# Antibody mutations against peptidyl-prolyl cis-trans isomerase

Target, peptidyl-prolyl cis-trans isomerase: MKVATISTNKGDIRLELFADKAPKTVANFEKLASEGFYDGLKFHRVIEDFMIQTGCPNGTGTGGPGYTFEDEFHPELKHSGPGVLSMANAGPNTNGSQFFITHVKTDWLDGKHSVFGQVIGDSQDVVDSIQQGDVMEKVSVTEE

Starting antibody Fv, numbered sequentially along each chain: VH: QVQLLESGAVLARPGTSVKISCKASGFTFDDRRMHWVKQRPGQGLEWIGGNKPKKGNAMYDPKFQGRVTITADTSTSTVFMELSSLRSEDTAVYYCARLNPSDESYWGQGTLVTVSS VL: DIQMTQSPSSLSASVGDRVTITCKASQDLLKVLSWYQQKPEKAPKSLIYYASELADGVPSRFSGSGSGTDYTLTISSLQPEDFATYYCLQSFGYPYTFGGGTKVEIK

Every structure and binding outcome here is computed rather than measured.

## CDR-H3 and CDR-L2

Could heavy-chain L to M at position 99, with light-chain Y to S at position 50, weaken binding?

Prediction: Yes, probably by a lot. In the parent sequence, light-chain Y50 hydrogen-bonds to target R45 and lies against target F50 and W108, while heavy-chain L99 only grazes target D49. The candidate has no reliable modelled placement. Losing the tyrosine ring is a plausible cause, since serine cannot cover that aromatic patch.

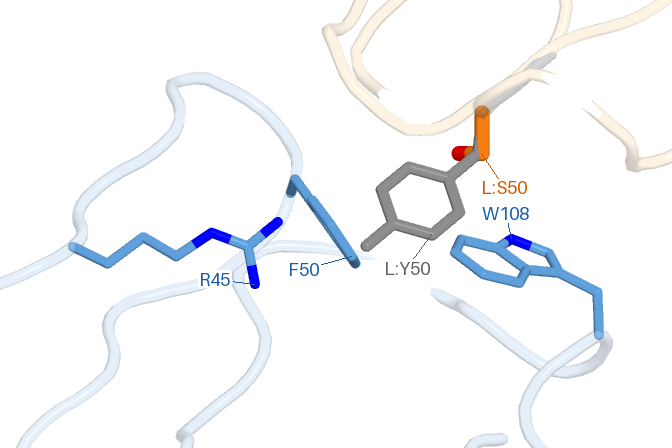
Light-chain Y to S at position 50 near target R45, F50 and W108, with old side chains gray, new ones orange and target residues blue. The close-ups each come from a single predicted structure, whose polar contacts are dashed; the text follows the consensus of the predictions, so the two can differ.

How does affinity change with heavy-chain S to Y at position 102 and light-chain Y to H at position 49?

Prediction: It falls sharply. Heavy-chain S102 nestles against target F50 and W108, hydrogen-bonding to W108 and the D49 backbone. Light-chain Y49 also touches W108. Tyrosine may crowd the serine's site, and histidine offers less hydrophobic surface, but the candidate's position is too uncertain to tell.

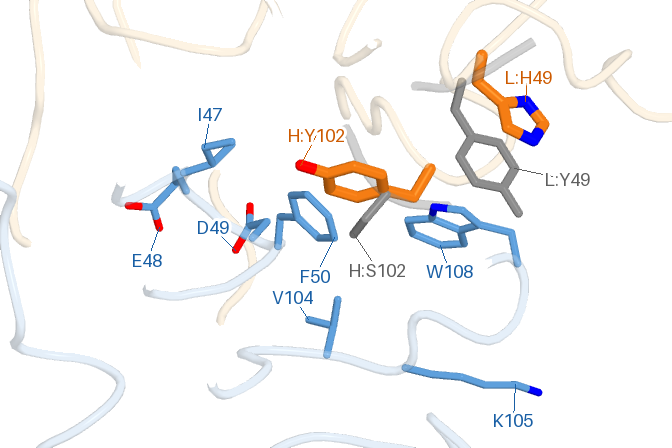
Heavy-chain S to Y at position 102 and light-chain Y to H at position 49, near target D49, F50 and W108.

Is heavy-chain L to I at position 99, with light-chain Y to R at position 50, worth synthesizing for tighter binding?

Prediction: No, it probably binds far worse, and it finds no convincing fit. Arginine removes the ring from target F50 and W108 and may repel target R45. Heavy-chain L99 changes again too, so the light-chain mutation cannot take all the blame.

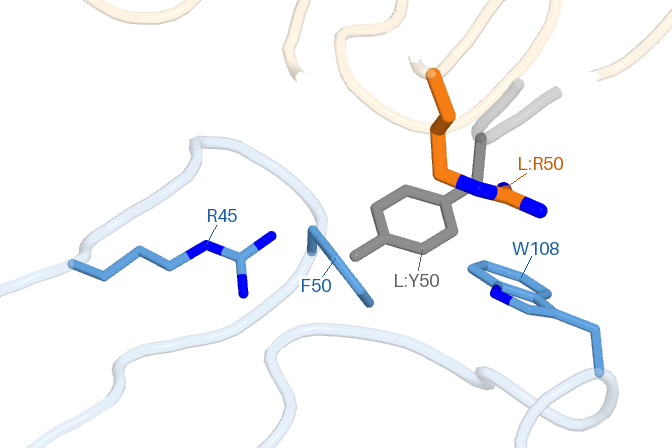
Light-chain Y to R at position 50, near target R45, F50 and W108.

## CDR-H1 and the light-chain loops

Should I expect heavy-chain R to K at position 32, with light-chain E to R at position 53, to boost binding?

Prediction: No, expect a steep decline. Heavy-chain R32 forms salt bridges with target D49 and D128 and hydrogen-bonds to the target H103 backbone, while light-chain E53 rests on target W108. Lysine keeps the charge but may not sustain arginine's network. With no dependable structure for the candidate, this remains an inference.

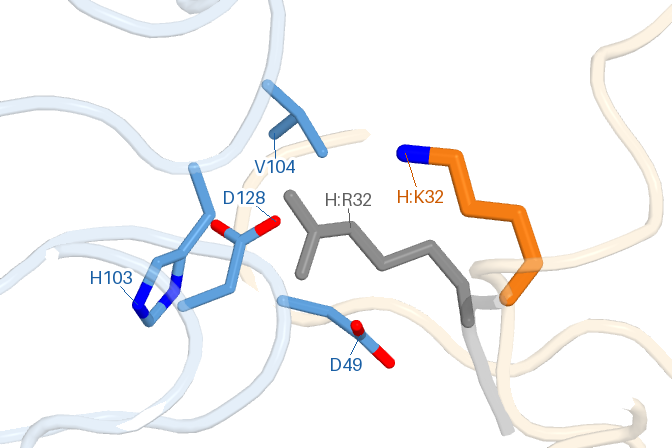
Heavy-chain R to K at position 32, near target D49, H103, V104 and D128.

Could heavy-chain R to K at position 32, with light-chain Y to R at position 50 and Y to K at position 94, weaken binding?

Prediction: Yes, probably severely. Besides disturbing the heavy-chain R32 and light-chain Y50 contacts, this removes light-chain Y94, which hydrogen-bonds to target E48. Lysine could in principle pair with that glutamate, but no trustworthy complex emerges.

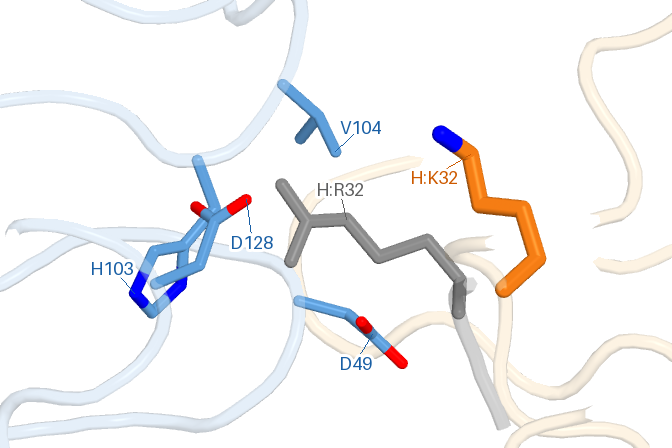
Heavy-chain R to K at position 32, beside target D49, H103, V104 and D128.

## The loops facing target R45 to F50

How does affinity change with heavy-chain S to L at position 102, plus light-chain L to F at position 30 and Y to F at position 94?

Prediction: It rises, and all three mutations enter the parent sequence. Heavy-chain L102 gives up serine's hydrogen bonds for hydrophobic contact with target I47 and F50. Light-chain F30 stays against target R45 without the earlier backbone hydrogen bond, and light-chain F94, lacking a hydroxyl, only brushes target E48 and Q131.

The antibody also shifts. Heavy-chain R32 lets go of target H103 and D128, while heavy-chain K52 and K55 form salt bridges with target D49 and D128, respectively. The gain may come from the new seating as a whole.

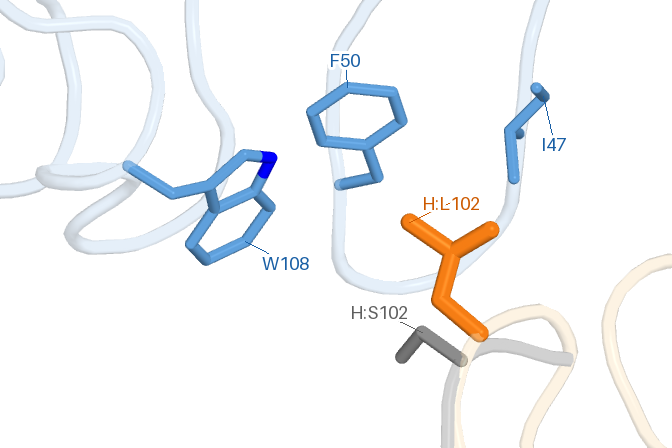
Heavy-chain S to L at position 102, near target I47, F50 and W108.

Is heavy-chain P to F at position 101 and L to M at position 102, with light-chain F to Y at position 94, worth synthesizing?

Prediction: No, it probably binds much worse. Heavy-chain P101 sits against target I47 and E48, next to the contacts made by heavy-chain L102. A bulky ring and a flexible methionine may unsettle this loop, even with the original light-chain tyrosine restored. The candidate's contacts cannot be assigned with confidence.

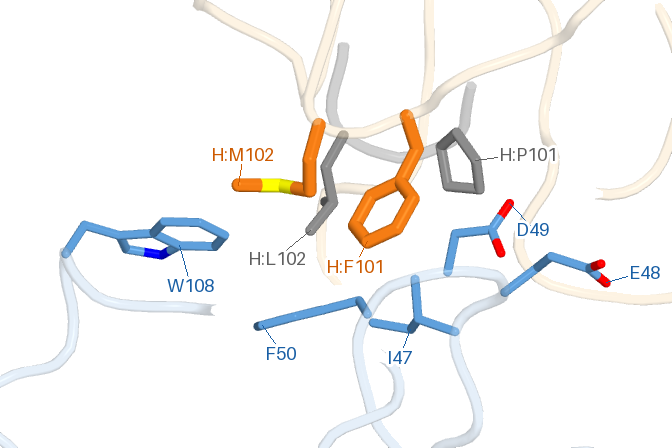
Heavy-chain P to F at position 101 and L to M at position 102, near target I47, E48, F50 and W108.

## CDR-H2, CDR-H3 and the light-chain rim

Should I expect heavy-chain K to F at position 55, with light-chain E to R at position 53 and S to L at position 91, to boost binding?

Prediction: Yes, a boost is likely, and all three are kept. Heavy-chain F55 trades the salt bridge with target D128 for packing against helical D128 and S129. Neither light-chain position held a steady contact in the parent sequence. Now R53 meets target W108, as suits a cation beside an aromatic ring, and L91 grazes target I47.

The antibody moves again, so that heavy-chain K54 pairs with target D125 and heavy-chain L102 leaves target I47 and gains W108. The individual contributions cannot be separated.

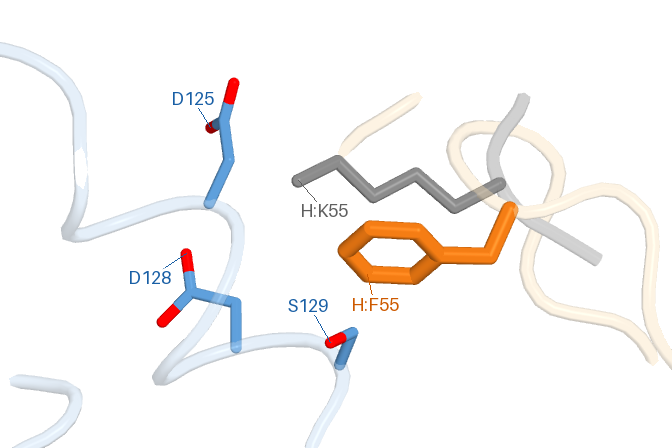
Heavy-chain K to F at position 55, near target D125, D128 and S129.

Could heavy-chain N to S at position 57, with light-chain F to V at position 92, weaken binding?

Prediction: Unlikely; it should strengthen it, and both mutations carry forward. Heavy-chain S57 loses a faint contact with target Q131. Light-chain F92 lay against target R45 and I47, whereas V92 only skims V46 and I47. These lighter contacts do not explain the gain.

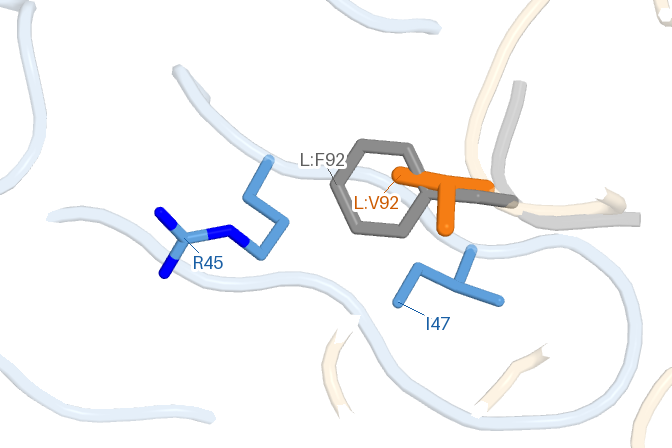
Light-chain F to V at position 92, near target R45 and I47.

How does affinity change with heavy-chain F to Y at position 55, L to T at position 99 and P to K at position 101?

Prediction: It drops steeply, with no settled binding geometry. Heavy-chain P101 now fits along target I47, E48 and D49. Lysine might seem suited to those acids, but proline's compact, rigid shape may matter more. The hydroxyls added at heavy-chain positions 55 and 99 could also contribute.

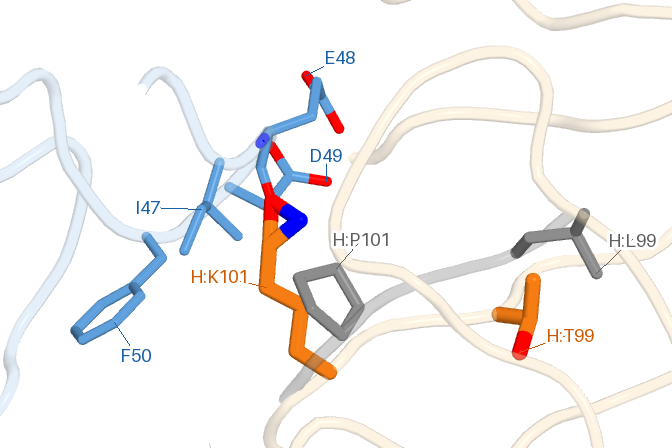
Heavy-chain P to K at position 101 and L to T at position 99, near target I47, E48, D49 and F50.

Is heavy-chain F to N at position 55 and P to R at position 101, with light-chain V to W at position 92, worth synthesizing?

Prediction: No, it probably binds far worse. The ring on the target helix and the proline both go, and a large side chain returns near target I47. Any of these could explain why the candidate cannot be placed reliably.

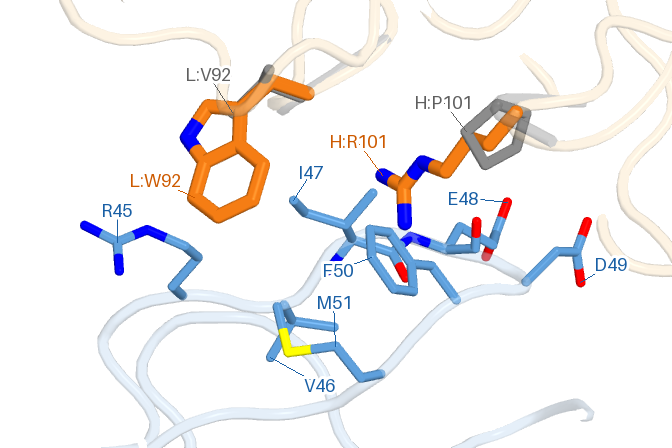
Heavy-chain P to R at position 101 and light-chain V to W at position 92, near target R45 to M51.

## The surface around target W108 and D49

Should I expect heavy-chain L to P at position 102, with light-chain R to Y at position 53 and Y to F at position 96, to boost binding?

Prediction: No, expect a large decline. Heavy-chain P102 keeps target W108 but exchanges F50 for V104. Light-chain Y53 still meets W108, and light-chain F96 still grazes target E48. Heavy-chain K54 even gains a salt bridge with target D128. Lost F50 packing, a constrained backbone or the missing light-chain charge may outweigh it.

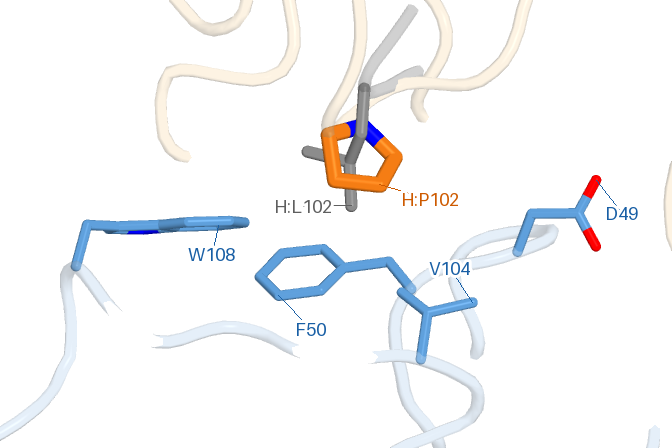
Heavy-chain L to P at position 102, near target D49, F50, V104 and W108.

Could heavy-chain R to K at position 32, with light-chain G to S at position 93, weaken binding?

Prediction: Unlikely; it should stay similar, and the parent sequence stands. Heavy-chain position 32 now only brushes target D49 with either residue, and light-chain position 93 makes no lasting contact. Lysine is probably tolerated here because the arginine's original network is already gone.

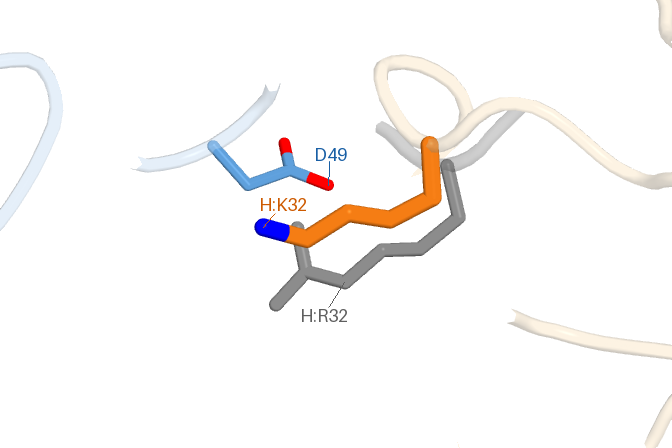
Heavy-chain R to K at position 32, near target D49.

## The heavy chain and the target's acidic residues

How does affinity change with heavy-chain K to F at position 52, K to N at position 54 and L to K at position 99?

Prediction: It falls a long way. The salt bridges from heavy-chain K52 to target D49 and K54 to target D125 disappear, and the antibody binds in a different arrangement. None of the new residues holds a steady contact, suggesting that positive charge helps only where it meets a partner.

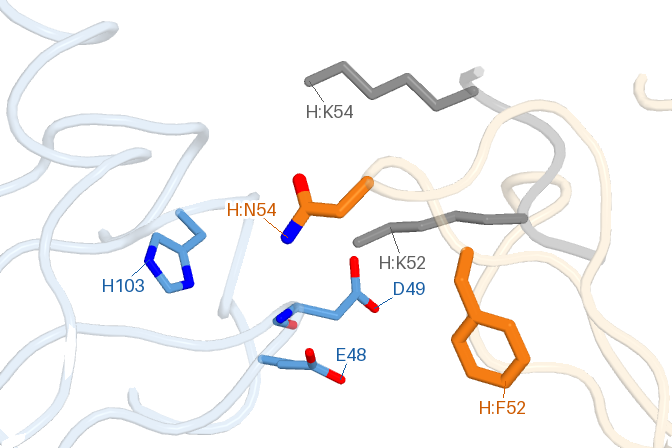
Heavy-chain K to N at position 54 and K to F at position 52, with target E48, D49 and H103.

Is heavy-chain R to W at position 33 and F to L at position 55, with light-chain F to Y at position 94, worth synthesizing?

Prediction: No, it probably binds worse. Heavy-chain W33 and light-chain Y94 both touch and hydrogen-bond to target E48, but its salt bridge with heavy-chain R33 is gone. Heavy-chain L55 keeps the helix contacts, yet heavy-chain K54 loses target D125. Neutral hydrogen bonds apparently fail to replace the charge pairs.

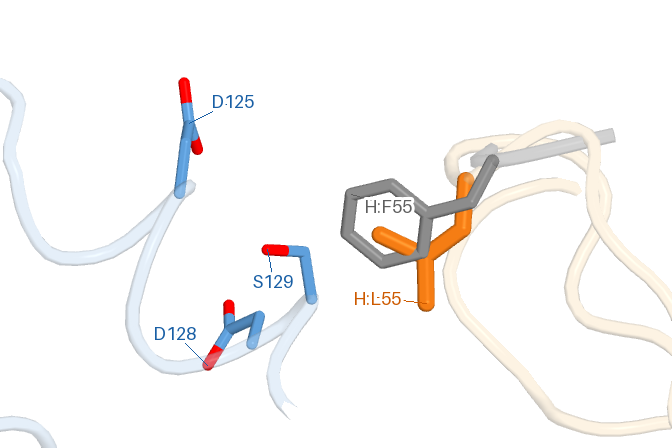
Heavy-chain F to L at position 55, near target D125, D128 and S129.

Should I expect heavy-chain K to Q at position 52 and F to T at position 55 to boost binding?

Prediction: No, expect a decline. Heavy-chain Q52 loses the salt bridge with target D49, and the small T55 no longer holds the helix. Heavy-chain K54 also releases target D125, and heavy-chain P101 slips off target I47 and E48. Heavy-chain R32 settles against D49, seemingly too little to compensate.

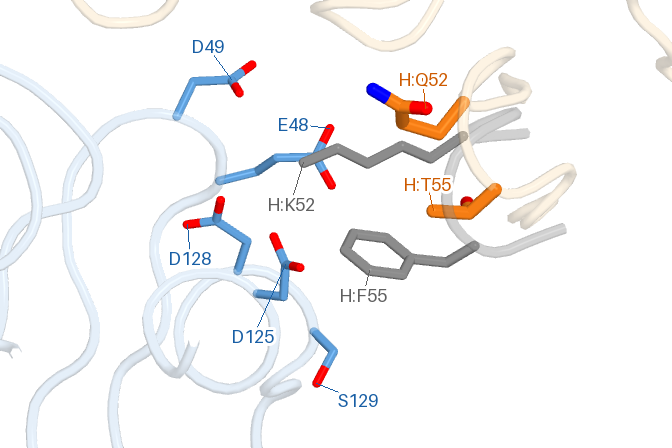
Heavy-chain F to T at position 55 and K to Q at position 52, near target D49, D125, D128 and S129.

## What this target wants

The best design is the parent sequence last changed at heavy-chain position 57 and light-chain position 92. It has a confidently modelled interface and is predicted to bind far better than the start.

Final sequence: VH: QVQLLESGAVLARPGTSVKISCKASGFTFDDRRMHWVKQRPGQGLEWIGGNKPKFGSAMYDPKFQGRVTITADTSTSTVFMELSSLRSEDTAVYYCARLNPLDESYWGQGTLVTVSS VL: DIQMTQSPSSLSASVGDRVTITCKASQDLFKVLSWYQQKPEKAPKSLIYYASRLADGVPSRFSGSGSGTDYTLTISSLQPEDFATYYCLQLVGFPYTFGGGTKVEIK

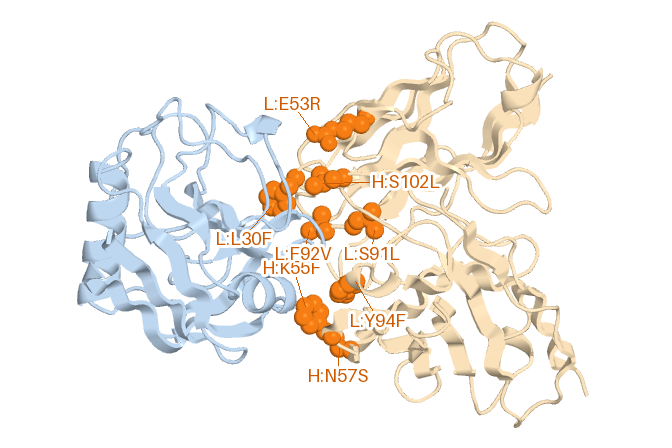
The final complex, with the target pale blue, the antibody pale orange and side chains that differ from the start as orange spheres.

Mutations always came in groups, so preferences at single positions are inferences. The predictions favor positive side chains facing the target's acids: heavy-chain R33 at E48, K52 at D49 and K54 at D125. They also favor a hydrophobic ring, heavy-chain F55, against target D128 and S129.

On the neighbouring hydrophobic surface, they favor compact heavy-chain P101 along target I47 to D49, heavy-chain L102 on F50 and W108, and light-chain V32 on I47 and F50. Light-chain Y50 and R53 flank target W108, with the tyrosine hydrogen-bonding to it, and light-chain F30 covers target R45.

The predictions argue against neutralizing those salt bridges, putting large or charged residues at heavy-chain position 101, or replacing light-chain Y50 with serine or arginine. They favor keeping leucine over tyrosine, methionine or proline at heavy-chain position 102, and keeping light-chain position 92 small.